# Mutations in a minibinder against a DUF2924 domain-containing protein

The target was a DUF2924 domain-containing protein from the Telluria group.

Target sequence: MTYTALQAIHLPYEIYLDLELHLLESRPDIRPDAFIQELVQHWLTLDKQRHAIRKQGQTQRGFQWKNVFLPDGTRLRTSYQHKVEFATVTGEQIVSDDGTMLTPSQFANRHTGVRNAWRFVWLRLPAAEYWIRADQYRSRLEGEPQQGIKTI

Starting binder: SVPEDFAAGVDFKSEEEVVEMAEKIDQYVKDNISDLRDAIAFMKRQIELAVEQGIVSPNKPLMNEFYMALTDIKVELEMALEAEEEANQ

The two are predicted to dock like this:
């Protein structure tokens, strides 16, 4: 029944009494402390499942780049003539480190003519430790094999 | 002849050193390798040497920058080759 490590929790007396009296009528074989443990474990299981679904579907903010979704917190890097610049997906927008809101094409072409942003923008997704070029990331999502190339 | 192995054994202390080395490699290619396919192969070798030093690490951000700088040079050469091949159709 009991583990060797316990934590005390204080309830208002009125709430505890109401629970105890109700359990004596409905489930006389269970004590209030055992019921509370059961209830909390059940709620935690369900809430963890809902939280995981929410993170995947409802709370996944980011920037939609054609068919590629860039989650909030994605870092972007580009360079031109060896001058490197960075931006970050902040909410649903791309914001340069200088605070300017940009599309990927504008980011890749701030200091140059016209170049393909998919070939010149590097991405680092949230919590990733590696950079991946945007065209390679797009190809991985579309299921196309990367000849001789994996993530870096 | 054997190309220079600029990327072998590098140990960067600053972003300026990364930029200087990337610029040196870029200039070497422009000055010494006229065939675009050979230039691309040279850049691929430099990238492979950089990768062998373990570039994907939060503890080696300068090596990650170096890898990306070299790759950007290679992509520029690839675009030039594509344009040359398209013009010859």
């Amino acid at each position: 029944m009991t583990y060797t490590a316990l934590q005390a929790i204080h309830l208002p007396y009125e709430i505890y009494l109401d629970l105890e009296l109700h359990l004596l009528e409905s489930r006389p074989d269970i004590r209030p402390d055992a019921f509370i443990q059961e209830l909390v474990q059940h709620w935690l299981t369900l809430d963890k499942q809902r939280h995981a679904i929410r993170k995947q579907g409802q709370t996944q903010r980011g920037f939609q780049w054609k068919n590629v979704f860039l989650p909030d917190g994605t870092r972007l890097r580009t360079s031109y003539q060896h001058k490197v610049e960075f931006a970050t997906v902040t909410g649903e927008q791309i914001v340069s480190d200088d605070g300017t809101m940009l599309t990927p094409s504008q980011f890749a072409n701030r200091h140059t003519g016209v170049r393909n942003a998919w070939r010149f923008v590097w991405l680092r997704l949230p919590a990733a430790e590696y950079w991946i070029r945007a065209d390679q990331y797009r190809s991985r999502l579309e299921g196309e094999p990367q000849q001789g190339i994996k993530t870096i | 002849s054997v190309p220079e192995d600029f990327a072998a054994g590098v140990d960067f202390k600053s972003e300026e050193e990364v930029v200087e080395m990337a610029e040196k490699i870029d200039q070497y290619v422009k000055d010494n390798i006229s065939d675009l396919r050979d230039a691309i192969a040279f850049m691929k070798r430099q990238i492979e040497l950089a990768v062998e030093q373990g570039i994907v690490s939060p503890n080696k951000p300068l090596m990650n920058e170096f890898y990306m700088a070299l790759t950007d040079i290679k992509v520029e050469l690839e675009m030039a080759l594509e344009a040359e091949e398209e013009a010859n159709q």

All structures and binding effects described here came from computation, not measurement.

## M68N

The first variant replaced Met68 in binder helix 3, which packed against target Arg77, Trp122 and Trp131. Modelling placed M68N far below the starting design, which remained the baseline. No reliable pose emerged. Short, polar asparagine probably could not fill the space that methionine occupied against the two indole rings.

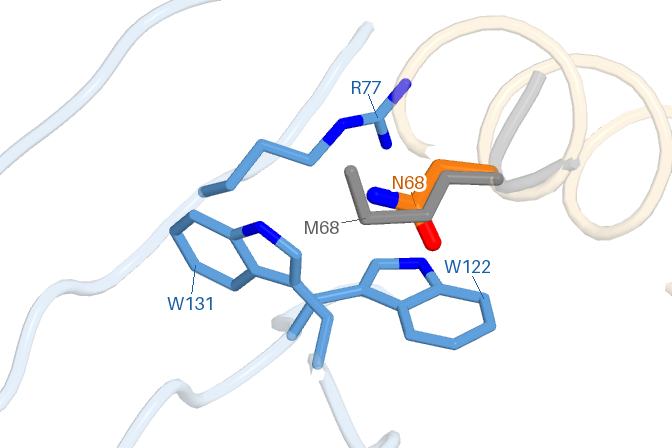
M68N overlaid on the baseline pose near target Arg77, Trp122 and Trp131, with the old side chain gray, the new one orange and target residues blue. Here and below, any dashes link polar atoms that lie close in one sampled model; a bond that most other predictions lack is treated as absent in the text.

## M79E

Met79, further along binder helix 3, rested on target Phe120. With M79E, the binder was predicted to bind far more tightly, and this variant became the baseline. The pose shifted, and Glu79 kept the Phe120 contact while adding packing and a salt bridge with target Arg119. Glutamate likely suited the site by combining a short nonpolar stem with a complementary charge.

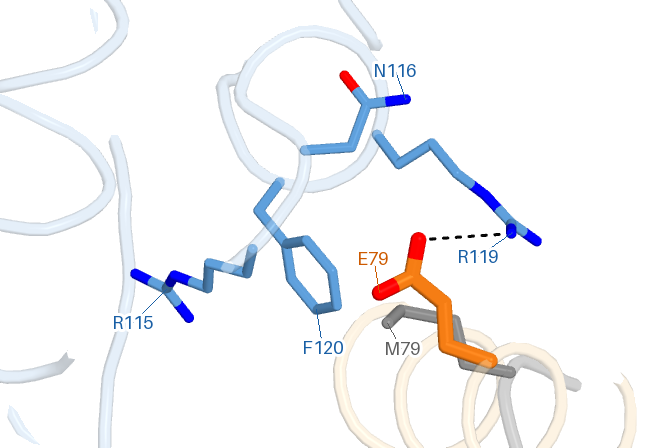
M79E beside target Arg115, Asn116, Arg119 and Phe120.

## E79Y

Tyrosine next replaced binder Glu79, the partner of target Arg119 and Phe120. The mutation weakened the modelled grip and was dropped. In a shifted pose, Tyr79 touched only Phe120, suggesting that an aromatic ring could not make up for the lost ion pair.

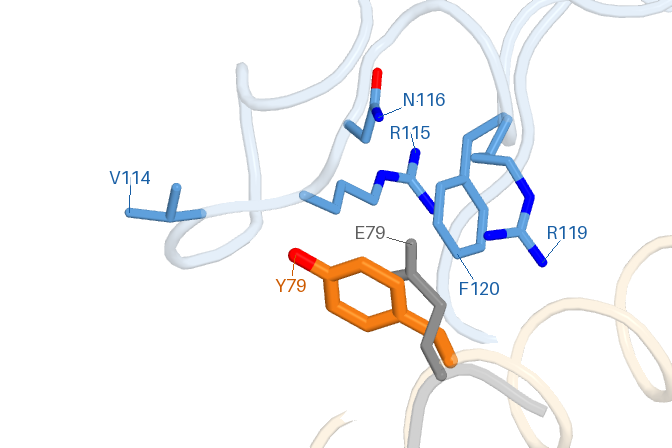
E79Y beside target Arg115, Arg119 and Phe120.

## E23Q

Glu23 in binder helix 1 lay against target His82. According to the model, E23Q probably left recognition of the target intact, and the baseline was retained. Gln23 made the same contact, which apparently did not require a negative charge.

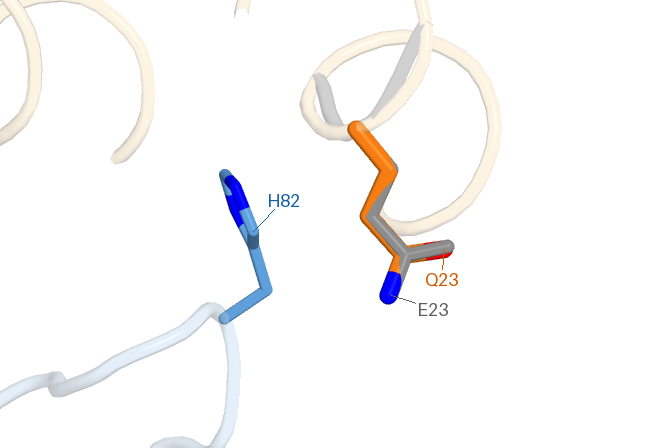
E23Q beside target His82, with the old binder overlaid on the new pose.

## D72R

Asp72 in binder helix 3 formed a salt bridge with target Arg77 and a hydrogen bond with target Trp122. The predicted binding outlook for D72R was strongly negative, and it was discarded. The variant could not be positioned with confidence. Arginine presumably brought excess bulk and a repelling charge to a site where a compact carboxylate had satisfied both partners.

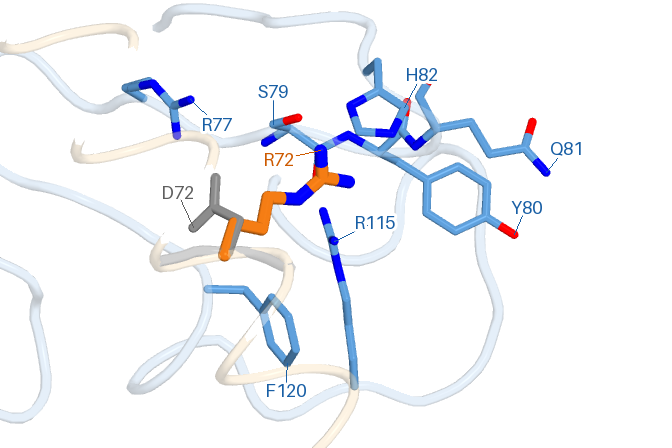
D72R overlaid on the baseline pose near target Arg77, Ser79, His82 and Phe120.

## V75Y and E82Q

In binder helix 3, Val75 packed against target Arg119 and Phe120, and Glu82 paired with the same arginine. Modelling ranked V75Y with E82Q far below the baseline, so neither was kept. No dependable pose was found. Tyrosine may have crowded the interface and glutamine could not sustain a salt bridge, but their effects were not separable.

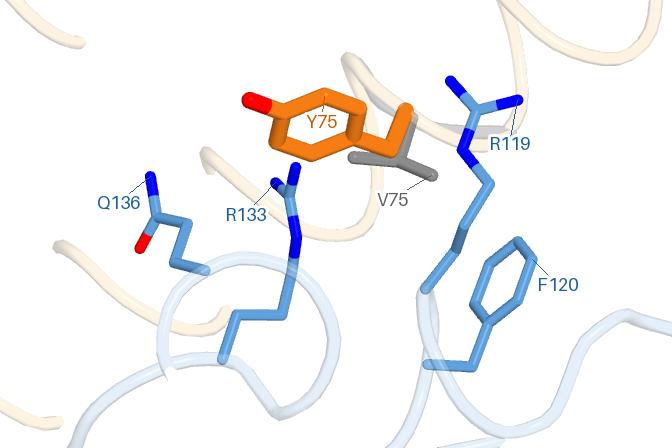
V75Y overlaid on the baseline pose near target Arg119, Phe120 and Arg133.

## E79K

This variant put lysine in place of binder Glu79, which lay against target Phe120 and paired with target Arg119. Binding was predicted to be far looser, and the baseline stood. The model settled on no clear pose, plausibly because lysine repelled Arg119. The order at this position thus followed charge: glutamate first, the uncharged methionine and tyrosine behind it, and lysine unable to hold a pose.

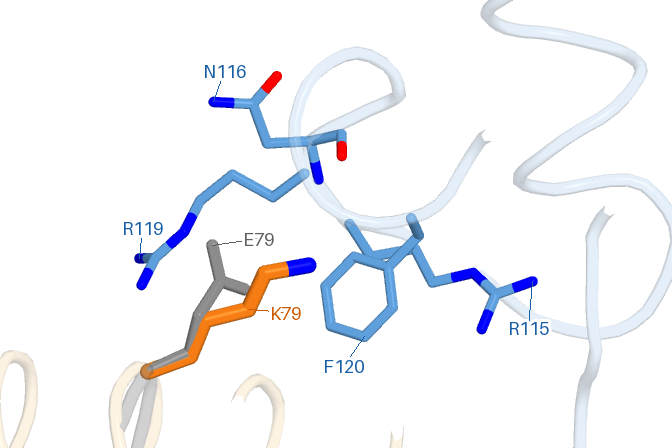
E79K overlaid on the baseline pose near target Arg115, Arg119 and Phe120.

## E23K and N64Q

Binder Glu23 touched target His82, whereas Asn64 in binder helix 3 had no consistent partner. Introducing E23K and N64Q improved the modelled grip, and both entered the baseline. Lys23 stayed against His82, while Gln64 formed a hydrogen bond with the backbone of target Glu129. The extra methylene may have brought that loop within reach, although a contribution from Lys23 could not be excluded.

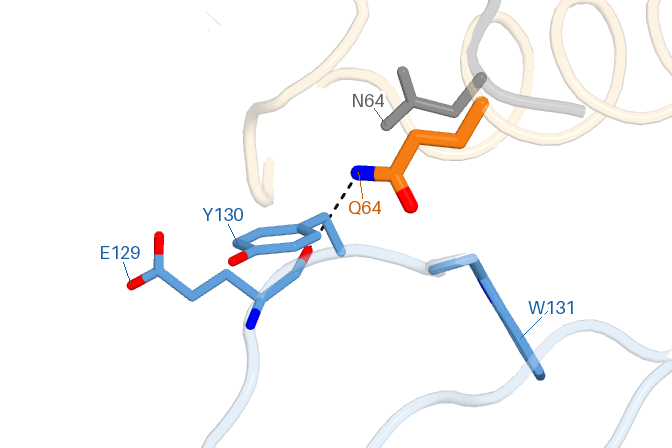
N64Q beside target Glu129, Tyr130 and Trp131.

## E65F, I73E and E82Q

Three residues of binder helix 3 changed together: Glu65 and Glu82, which formed salt bridges with target Arg77 and Arg119 respectively, and Ile73, which packed against target His82. In the model, the combination severely impaired recognition and was rejected.

Phe65 contacted target Trp131, but Glu73 and Gln82 had no stable partners. The pose moved, and binder Gln64 lost its hydrogen bond while binder Glu79 lost its packing on Arg119. One aromatic contact was probably poor compensation for so many losses, though no single mutation could be blamed.

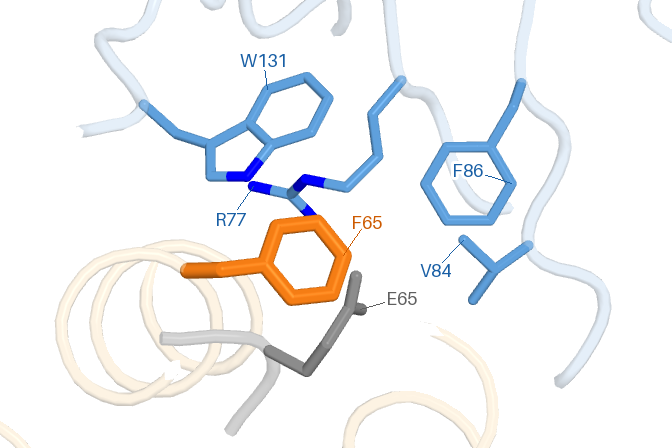
E65F beside target Arg77, Val84, Phe86 and Trp131.

## Q53R, G54A and V75A

Gln53 and Gly54 in binder helix 2 made no lasting target contact, while binder Val75 sat against target Arg119 and Phe120. The predicted outlook for Q53R, G54A and V75A together was positive, and all three were carried forward.

Arg53 and Ala54 remained out of contact, and Ala75 touched only Phe120. Binder Glu79 gained packing on target Arg115 and a hydrogen bond to the backbone of target Asn116. Binder Gln64 moved its backbone hydrogen bond from target Glu129 to Trp131, and binder Glu78 lost its salt bridge with Arg119.

A smaller residue at position 75 may have let the helix settle closer, consistent with the poor result of the Tyr75 variant. Alanine also favors helices more than glycine does, so G54A may have stabilized the binder. None of the three was tested alone.

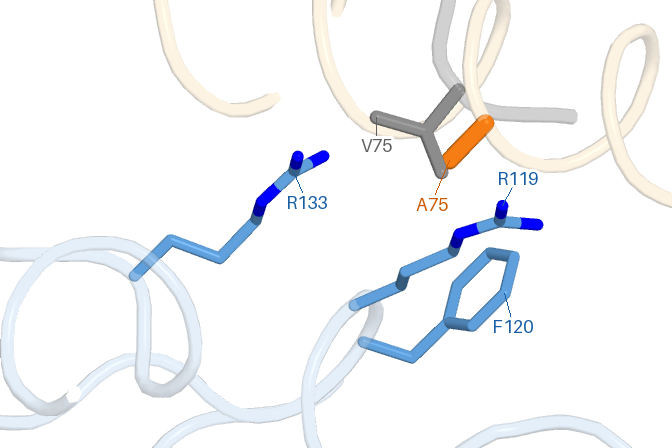
V75A beside target Arg119, Phe120 and Arg133.

## Q64N and E65Y

Binder Gln64 now packed against target Tyr130 and Trp131 and bonded to the latter's backbone, while binder Glu65 paired with target Arg77. Modelling placed Q64N with E65Y below the baseline, and the pair was dropped. Asn64 had no steady contact, and Tyr65 packed against target Arg77 and Val84 without a salt bridge. Shorter reach, lost charge or both could explain the decline.

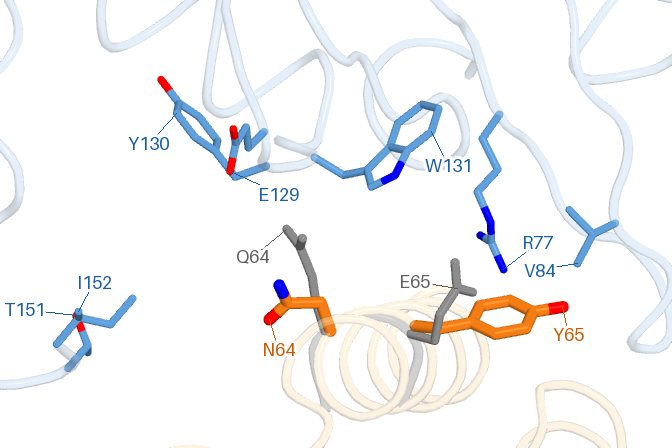
Q64N and E65Y beside target Arg77, Val84, Tyr130 and Trp131.

## L77V and A80K

Neither Leu77 nor Ala80 in binder helix 3 engaged the target consistently. With L77V and A80K, predicted binding was about the same, and the baseline was retained. Although the pose shifted, neither new side chain found a partner, which probably explained the tolerance.

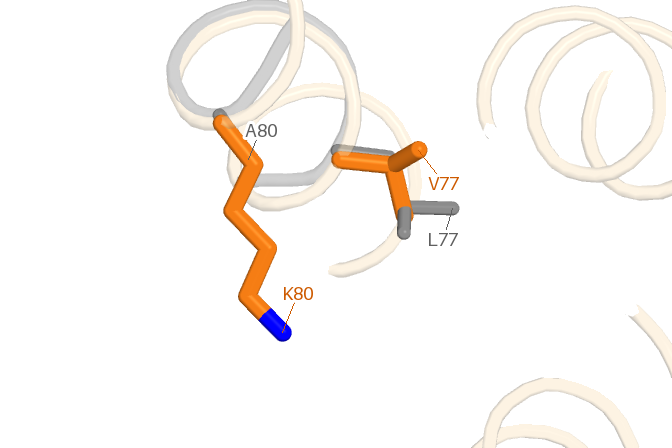
L77V and A80K, with the old binder overlaid on the new pose and no target residue near enough to draw.

## E76K and E78D

In binder helix 3, Glu76 packed against target Phe120, and Glu78 only grazed target Arg119. Adding E76K and E78D greatly loosened the modelled grip, and both were discarded. No trustworthy pose resulted. A positive charge near target Arg115 and Arg119 was a plausible cause, but the shortening at position 78 could also have contributed.

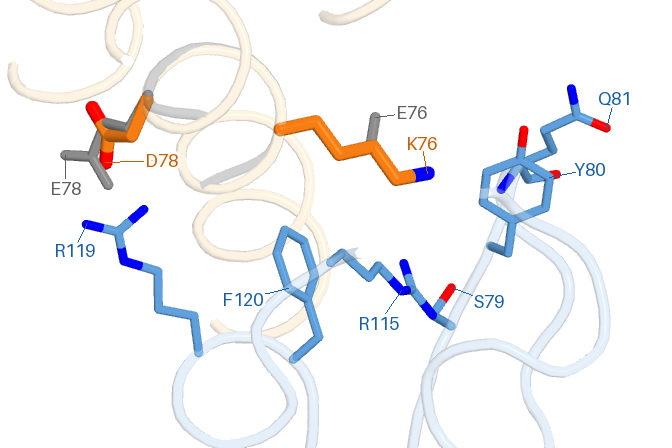
E76K and E78D overlaid on the baseline pose near target Arg115, Arg119 and Phe120.

## Q64M

Methionine replaced binder Gln64, which contacted target Tyr130 and Trp131 and hydrogen-bonded to the Trp131 backbone. The model indicated that recognition was probably preserved, and the baseline kept glutamine. In a shifted pose, Met64 packed against Trp131 alone. The hydrogen bond therefore appeared replaceable, and reaching the loop may have mattered more than polarity.

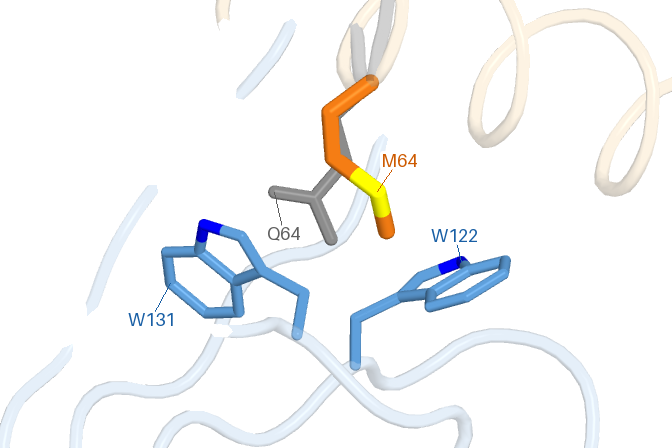
Q64M beside target Trp122 and Trp131, with the old binder overlaid on the new pose.

## V51E, Y67F and E76D

Val51 in binder helix 2 had no regular target contact. In helix 3, Tyr67 packed against target Trp122 and Ile152, and Glu76 against target Phe120. The predicted outlook for V51E, Y67F and E76D together was neutral, and they were not adopted.

Glu51 stayed out of contact, Phe67 kept both partners and added target Lys150, and Asp76 still touched Phe120. Binder Gln64 exchanged its Trp131 contacts for a hydrogen bond to the target Glu129 backbone, and binder Asp72 gained one with target Ser79. Preserving the ring at 67 and the charge at 76 probably sufficed, although opposing effects could have cancelled.

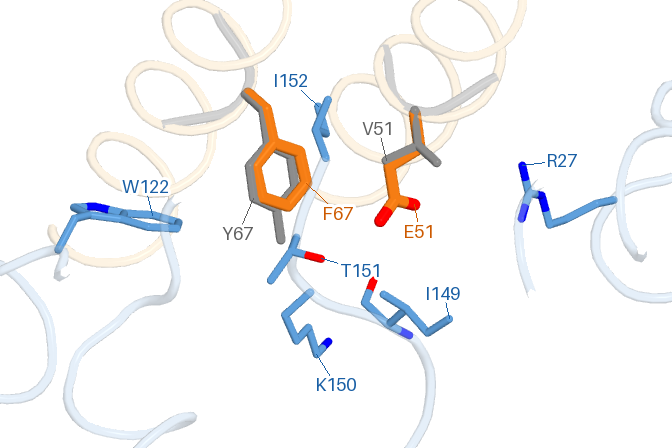
Y67F and V51E near target Arg27, Trp122, Lys150 and Ile152, with the old binder overlaid on the new pose.

## Final design

The best design carried E23K, Q53R, G54A, N64Q, V75A and M79E. It was predicted to bind far better than the starting design, with a confidently modelled interface.

Final binder: SVPEDFAAGVDFKSEEEVVEMAKKIDQYVKDNISDLRDAIAFMKRQIELAVERAIVSPNKPLMQEFYMALTDIKAELEEALEAEEEANQ

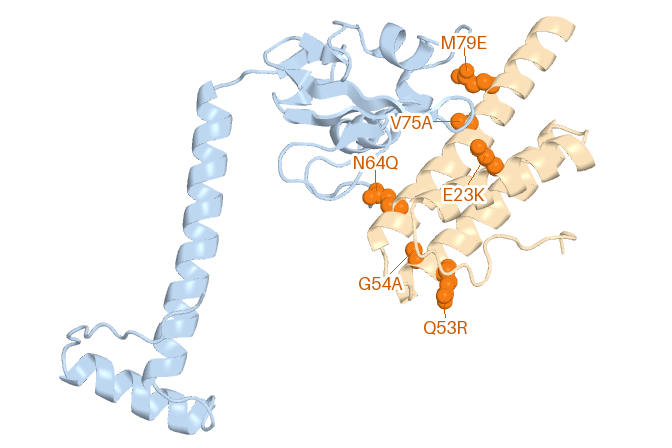
The final complex, with the target pale blue, the binder pale orange and side chains that differ from the start as orange spheres.

## What the target favored

The predictions favored a binder whose helix 3 supplied acids to the target's arginines and nonpolar surface to its aromatic rings. Single mutations gave the clearest support for binder Met68 against target Trp122 and Trp131, Asp72 against target Arg77, and Glu79 against target Arg119 and Phe120.

Evidence mostly from combined mutations also favored a long side chain at binder position 64, an aromatic ring at 67, a small residue at 75, and acids at 65, 76 and 82. Binder Ile73, Asp26 and position 23 contacted target His82, with 23 accepting varied charge. Binder Thr71 packed against target Trp122 but, like Asp26, was never varied.

The predictions argued against a short polar residue at binder position 68 and a positive charge at 72 or 79. More tentatively, they disfavored lysine at 76, bulk at 75 and trading the salt bridge at 65 for aromatic packing.